Shaping a minibinder for Mini-ribonuclease 3

The binder covers a mostly helical surface of Mini-ribonuclease 3 from Bacillota, where arginines and lysines lie among a few acidic and nonpolar side chains.

Target sequence: MEIQNVKALLIEGVQGGIKPNEVSSLALAYIGDAIYEIFVRTLVLSKGNAPVNKLHKQSKEYVNAKGQAEMYKVIAECFTEEEKAVFRRGRNAKSYTTPKNMDIADYRHATGLEALFGYLYLKGDMKRAIELFEKGVSAL

Starting binder, 94 residues: SLEFEIRDALEWISDIAAQARQGDREMEEEGVQIVASLARSNASTEYFRRLRRVLRDQLRRNRGSASAVRYLRNSLRILDRIEAAYEAAGGDNQ

Computed backbone of the complex, before any changes:
Amino acid sequence: MEIQNVKALLIEGVQGGIKPNEVSSLALAYIGDAIYEIFVRTLVLSKGNAPVNKLHKQSKEYVNAKGQAEMYKVIAECFTEEEKAVFRRGRNAKSYTTPKNMDIADYRHATGLEALFGYLYLKGDMKRAIELFEKGVSAL
Amino acid sequence: SLEFEIRDALEWISDIAAQARQGDREMEEEGVQIVASLARSNASTEYFRRLRRVLRDQLRRNRGSASAVRYLRNSLRILDRIEAAYEAAGGDNQ
Repeated sequence: MEIQNVKALLIEGVQGGIKPNEVSSLALAYIGDAIYEIFVRTLVLSKGNAPVNKLHKQSKEYVNAKGQAEMYKVIAECFTEEEKAVFRRGRNAKSYTTPKNMDIADYRHATGLEALFGYLYLKGDMKRAIELFEKGVSAL
Repeated sequence: SLEFEIRDALEWISDIAAQARQGDREMEEEGVQIVASLARSNASTEYFRRLRRVLRDQLRRNRGSASAVRYLRNSLRILDRIEAAYEAAGGDNQ
């Protein structure tokens, strides 16, 4: 039964049984990290095939917290009020562990952005998620 | 742009003020350090001056609302703490 939620989102492009408004901000960021990484890896591979270690190196510039925080600065002007609220809740989510070698502001902005991508995905709005990603990447 | 950074910082201050009202001192302290850290990438004197000016203007425009006045005065107190945290971390000598 739970596999039907996966099919609804990934094959049919519609919201499954997971209600994004009922998902915690950190859980939204959990799934949004994966969605964002799919976008980045697809983009990197599309620019040219390469040995896997080079693909990983190229994708790191987009998936590290600093890269995601820079994307935030570009796409924040485009947020709807709903999207801004999701981003801010994710940015403000209480974390029990913080990376020691990372700017805490960059980490918080990245977490907020991941929560937004997770929200849009679970809502069934991958078109909007890709639109925001495209705008952010175009500035890098 | 400095305008984006000011708007972003004002949103942080608004959230810090809400966390302080809820009694979440750990999140309040973290937020103060975050905004102080953001000041390092800007002309810090102008950054703090502009933040204070915006909050004082909002206070004047909202002087007829007791709840808004209380909220904005708390936001100014948080800004004072942010500036103090910035100076304690070395200020412009980074």

All structures and outcomes here are computed rather than measured, so read every effect on binding as a prediction. Each trial is compared with the template, the best design so far. Swapped residues belong to the binder, and the partners they touch belong to the target.

Problem 1. Trp12 in helix 1 lies against target Arg91 and Arg108 and hydrogen-bonds to His109; Val32 has no lasting contact. Is Trp12Met with Val32Ala affinity-enhancing, affinity-reducing or neutral?

Solution. Strongly affinity-enhancing, as predicted, and both swaps enter the template. Met12 nestles against all three partners, while Ala32 touches none. A flexible chain may fit better than a rigid ring, though neither swap is tested alone.

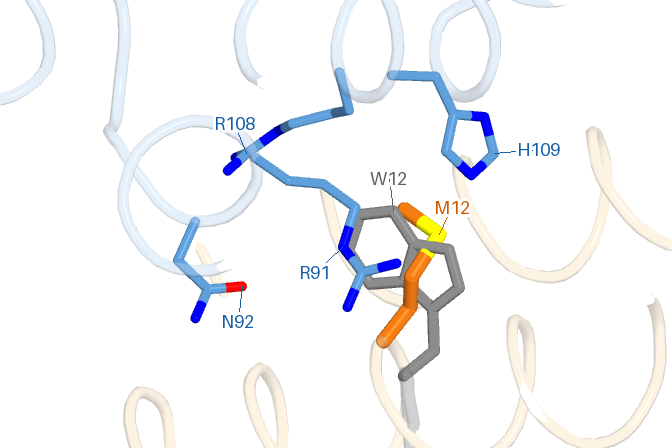
Trp12Met, old side chain gray and new orange, with target Arg91, Arg108 and His109 in blue. Here and below, any dashes link polar atoms that lie close in one sampled model; the text goes by what most predictions agree on, which may be fewer bonds.

Problem 2. In helix 1, Asp8 hydrogen-bonds to target Tyr72 and His109, Glu11 touches Arg88, and both pair with Arg91. Gain, loss or no change from Asp8Gly with Glu11Met?

Solution. A large predicted loss. The binder cannot be placed reliably, perhaps because Arg91 loses two acidic partners and glycine loosens the helix.

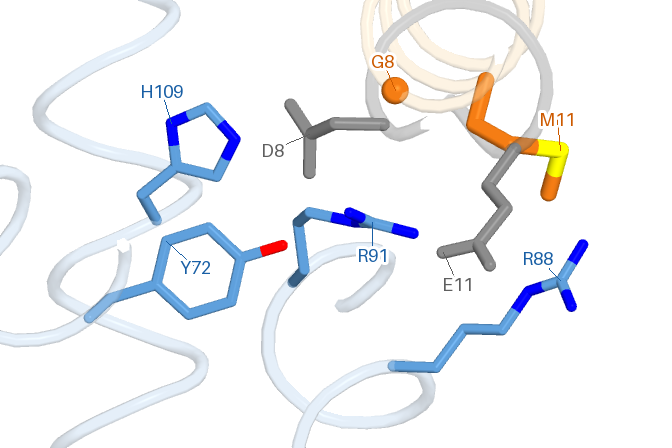
Asp8Gly and Glu11Met, overlaid on the earlier pose, with target Tyr72, Arg88, Arg91 and His109.

Problem 3. Ser41 in helix 2 grazes target Asp103; Ala85 in helix 4 has no stable partner. Could you tell me whether Ser41Asn with Ala85Glu improves affinity?

Solution. Yes, predicted affinity improves, and both swaps join the template. Asn41 hydrogen-bonds to Asp103 while Glu85 stays unengaged, so longer reach at position 41 may contribute.

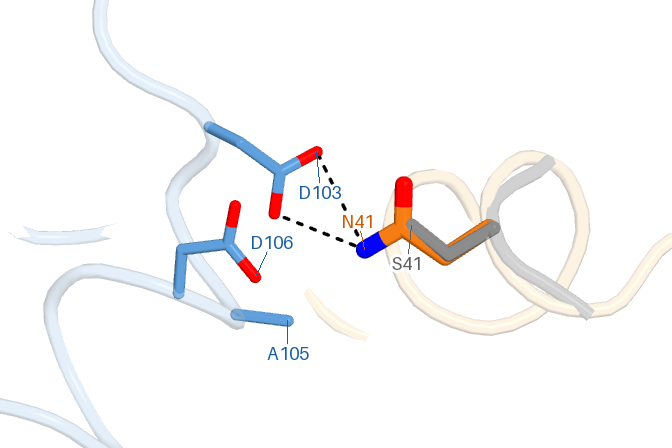
Ser41Asn beside target Asp103, Ala105 and Asp106.

Problem 4. In helix 2, Met27 brushes target Asn92 and Arg108, and Leu38 rests on Ala105. How would you classify Met27Glu with Leu38Asp?

Solution. Strongly affinity-reducing in the model. Glu27 forms a salt bridge with Arg108, but Asp38 hardly reaches Ala105, whose methyl group probably suits a nonpolar neighbor.

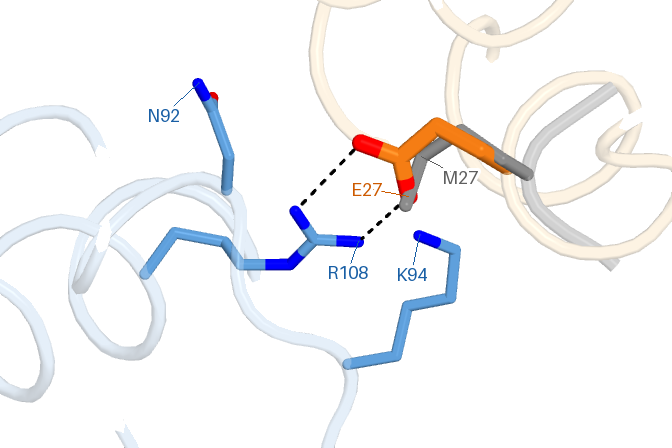
Met27Glu near target Asn92, Lys94 and Arg108.

Problem 5. In helix 1, Glu5 pairs with target Lys73, while Asp15 bridges Arg88 and Arg91 and hydrogen-bonds to Asn92. Gain, loss or no change from Glu5Phe with Asp15Glu?

Solution. A large computed loss. Phe5 and Glu15 merely lean on Lys73 and Asn92, respectively. Keeping the charge at position 15 apparently cannot preserve its bonding geometry.

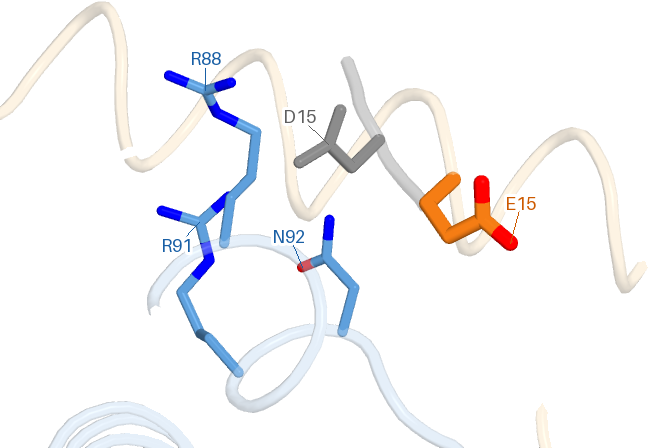
Asp15Glu with target Arg88, Arg91 and Asn92.

Problem 6. Asp8 links target Tyr72, Arg91 and His109; Ser37 in helix 2 hydrogen-bonds to Asp103 and the Ala105 backbone. Does Asp8Ile with Ser37Phe improve affinity?

Solution. No, predicted affinity drops sharply, and no dependable arrangement emerges. Neither new side chain can make those polar bonds, a plausible cause.

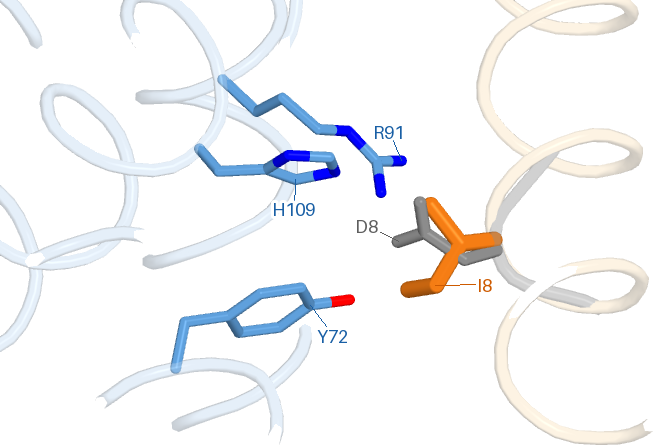
Asp8Ile, overlaid on the earlier pose, with target Tyr72, Arg91 and His109.

Problem 7. Arg7 in helix 1 pairs with target Glu77, and loop residue Asp24 with Lys94. Is Arg7Gln with Asp24Asn enhancing, reducing or neutral?

Solution. Strongly affinity-reducing, by prediction. Neither amide holds its partner, suggesting that at least one of the charges matters.

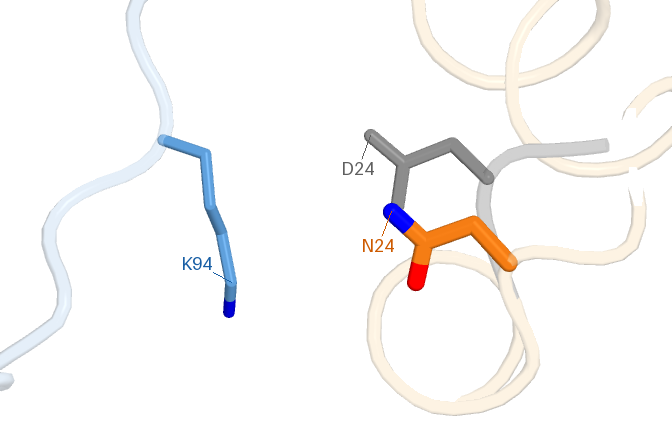
Asp24Asn beside target Lys94.

Problem 8. Glu5 and Asp24 lie against target Lys73 and Lys94, respectively, forming salt bridges. Gain, loss or no change from Glu5Asp with Asp24Thr?

Solution. Essentially no predicted change, so the template stays. Asp5 keeps its bridge, while Thr24 only skims Lys94. The loop's charge seems dispensable, pointing toward binder Arg7 in the previous loss.

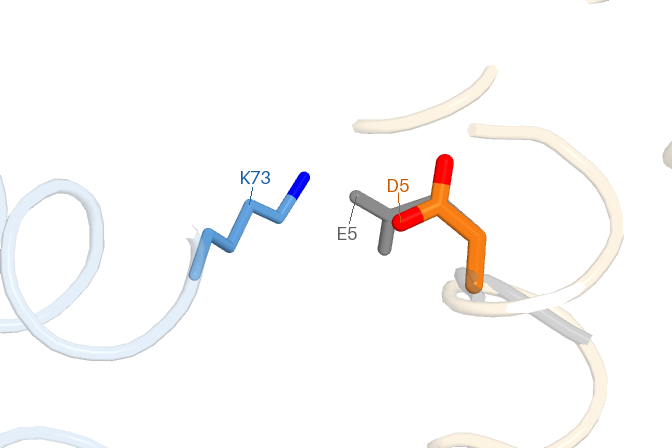
Glu5Asp beside target Lys73.

Problem 9. Gln19 in helix 1 hydrogen-bonds to the backbone of target Asn92, and Asn41 to the Asp103 side of the site. Would Gln19Phe with Asn41Leu improve affinity?

Solution. No, modeled affinity is about steady, and the template stands. Phe19 rests on Asn92, and Leu41 on Asp103 and Asp106. Packing may offset the lost hydrogen bonds.

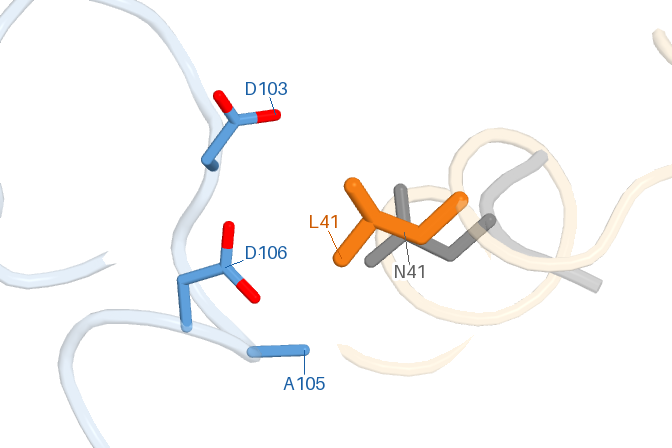
Asn41Leu with target Asp103, Ala105 and Asp106.

Problem 10. In helix 2, Glu30 and Ile34 touch target Ile104, and Glu30 pairs with Arg108. How would you classify Glu30Gln with Ile34Pro?

Solution. Predicted to be strongly affinity-reducing, with no trustworthy placement. Proline probably distorts the helix, and glutamine cannot form the salt bridge.

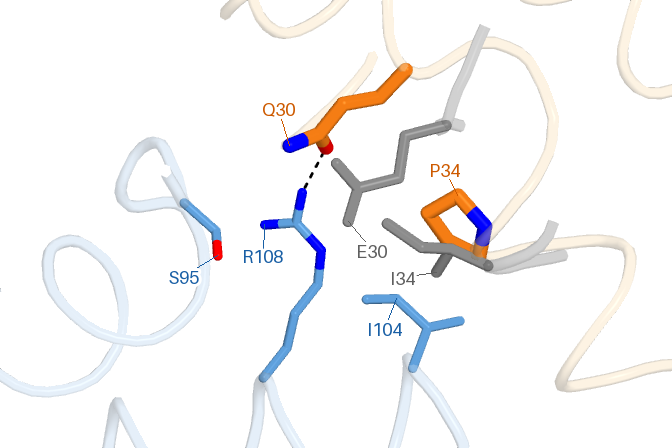
Glu30Gln and Ile34Pro near target Ile104 and Arg108.

Problem 11. Phe4 in helix 1 covers target Tyr72, Lys73 and Ala76; Glu26 in helix 2 has no lasting contact. Gain, loss or no change from Phe4Ile with Glu26Asp?

Solution. A large predicted loss, although Asp26 pairs with Lys94. Ile4 touches Ala76 and Glu77 but leaves Tyr72 and Lys73, suggesting that a flat ring covers this patch better.

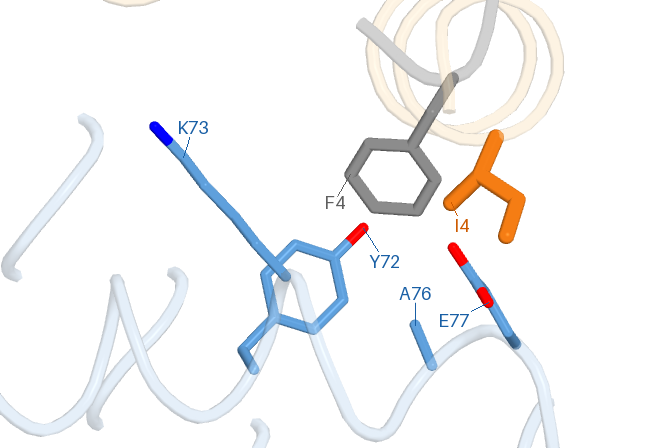
Phe4Ile with target Tyr72, Lys73, Ala76 and Glu77.

Problem 12. Met12 contacts target Arg91, Arg108 and His109; Ser37 bonds to Asp103 and the Ala105 backbone. Can you say whether Met12Trp with Ser37Lys improves affinity?

Solution. Computed affinity drops steeply. Trp12 adds contact with Ala105, while Lys37 pairs with Asp103 but loses Ala105. Binder Glu11 and Asp15 both lose their bridges to Arg91, possibly through crowding.

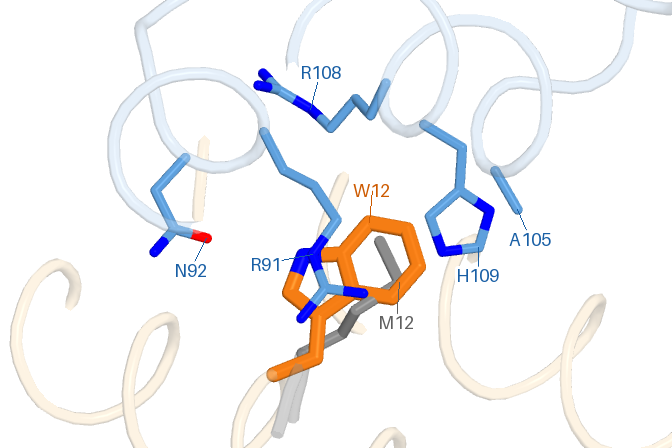
Met12Trp among target Arg91, Ala105, Arg108 and His109.

Problem 13. Phe4 sits on target Tyr72, Lys73 and Ala76, and Met27 grazes Asn92 and Arg108. Is Phe4Tyr with Met27Glu enhancing, reducing or neutral?

Solution. Strongly affinity-reducing in the model. Tyr4 hydrogen-bonds to Tyr72 but leaves Lys73, and Glu27 again bridges to Arg108. The new bonds may disturb nearby packing, since binder Asp8 no longer presses on Tyr72, nor Met12 on His109.

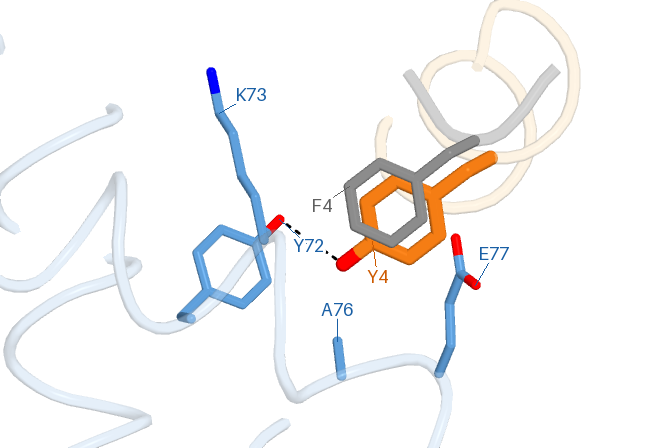
Phe4Tyr beside target Tyr72, Lys73 and Ala76.

Problem 14. Phe4 covers the target's Tyr72 patch, and Met12 meets Arg91, Arg108 and His109. Gain, loss or no change from Phe4Tyr with Met12Ser?

Solution. A large predicted loss, leaving the binder's position uncertain. Serine may be too short to fill the space, though Tyr4 could share the blame.

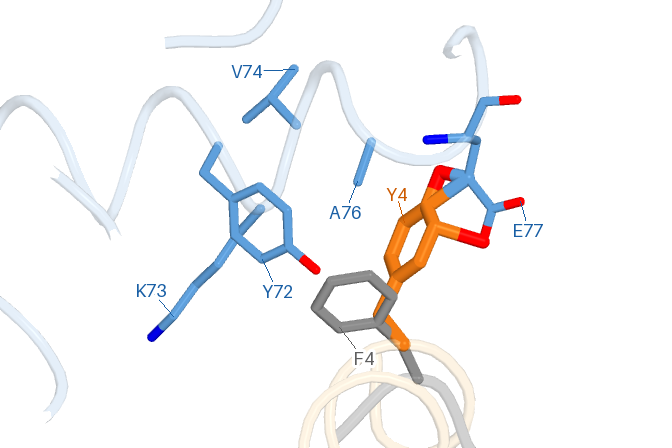
Phe4Tyr with target Tyr72, Lys73, Val74, Ala76 and Glu77.

Problem 15. Arg7 pairs with target Glu77, and Asn41 bonds to Asp103. Does Arg7Ile with Asn41Gln improve affinity?

Solution. No, predicted affinity drops. Gln41 hydrogen-bonds to both Asp103 and Asp106, but Ile7 loses Glu77, which may outweigh the added bond.

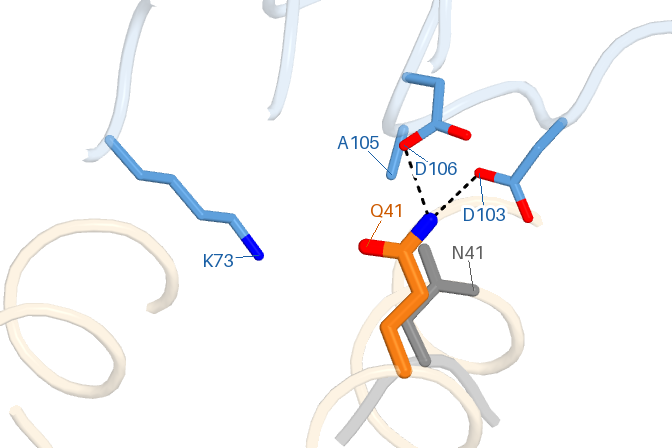
Asn41Gln near target Asp103 and Asp106.

Problem 16. Glu11 touches target Arg88 and pairs with Arg91; Met12 lies against Arg91, Arg108 and His109. How would you classify Glu11Gln with Met12Glu?

Solution. About neutral, by prediction, so the template is unchanged. Gln11 hydrogen-bonds to Arg88, while Glu12 bridges Arg91 and Arg108 and bonds to His109. The new acid may compensate for the one removed.

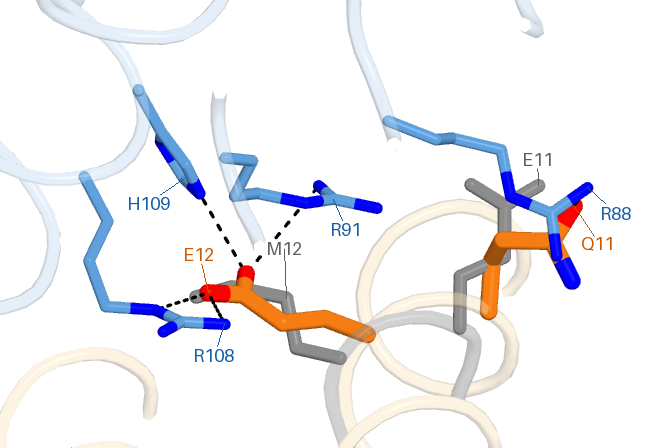
Glu11Gln and Met12Glu with target Arg88, Arg91, Arg108 and His109.

Problem 17. Arg7 and Glu11 form salt bridges with target Glu77 and Arg91, respectively. Gain, loss or no change from Arg7Tyr with Glu11Arg?

Solution. A large computed loss. Tyr7 finds no lasting partner, and Arg11 sits near target Arg88, where like charges probably repel.

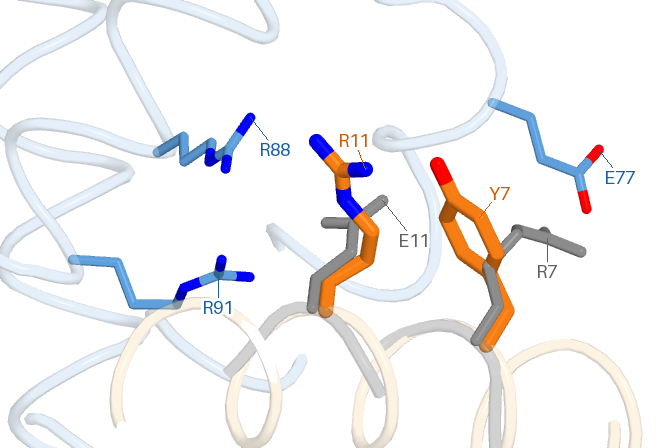
Arg7Tyr and Glu11Arg with target Glu77, Arg88 and Arg91.

Problem 18. Glu11 engages target Arg88 and Arg91, while Glu26 has no regular partner. Could you tell me whether Glu11Leu with Glu26Leu improves affinity?

Solution. Predicted affinity drops. Leu11 just brushes Arg91 and Leu26 stays unengaged, so losing a polar partner for the arginines is the likely cost.

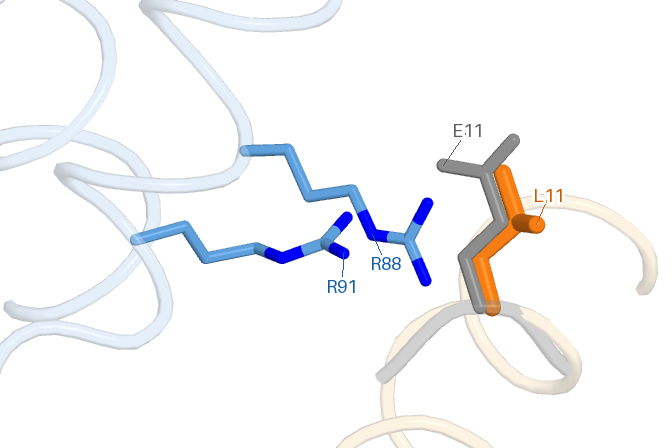
Glu11Leu beside target Arg88 and Arg91.

The best design is the template from trial 3, carrying Trp12Met, Val32Ala, Ser41Asn and Ala85Glu. It is predicted to bind far better than the start, with a confidently modeled interface.

Final sequence: SLEFEIRDALEMISDIAAQARQGDREMEEEGAQIVASLARNNASTEYFRRLRRVLRDQLRRNRGSASAVRYLRNSLRILDRIEAEYEAAGGDNQ

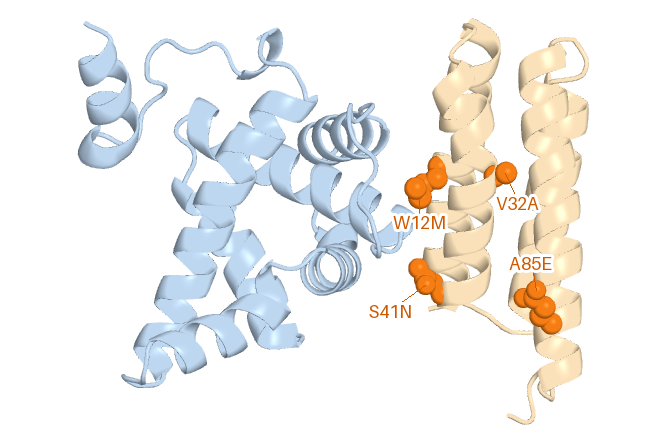
The final complex, target pale blue and binder pale orange, with side chains that differ from the start as orange spheres.

Because swaps come in pairs, preferences at single positions remain inferences. On binder helix 1, the predictions favor Phe4 against the target's Tyr72 patch, an acid at position 5 for Lys73, and Arg7 opposite Glu77. They favor short aspartates at 8 and 15 and glutamate at 11 around target Arg88 and Arg91. Position 12 suits flexible methionine, although glutamate there does about as well when paired with Gln11.

On binder helix 2, the predictions favor Glu30 for target Arg108, nonpolar Ile34 and Leu38 over Ile104 and Ala105, and small, polar Ser37 beside Asp103. Position 41 suits asparagine, or leucine when paired with Phe19. They argue against positive charge at 11, bulky replacements at 12 and 37, glycine or proline within the contact helices, and stripping acids from the face that meets the target's arginines.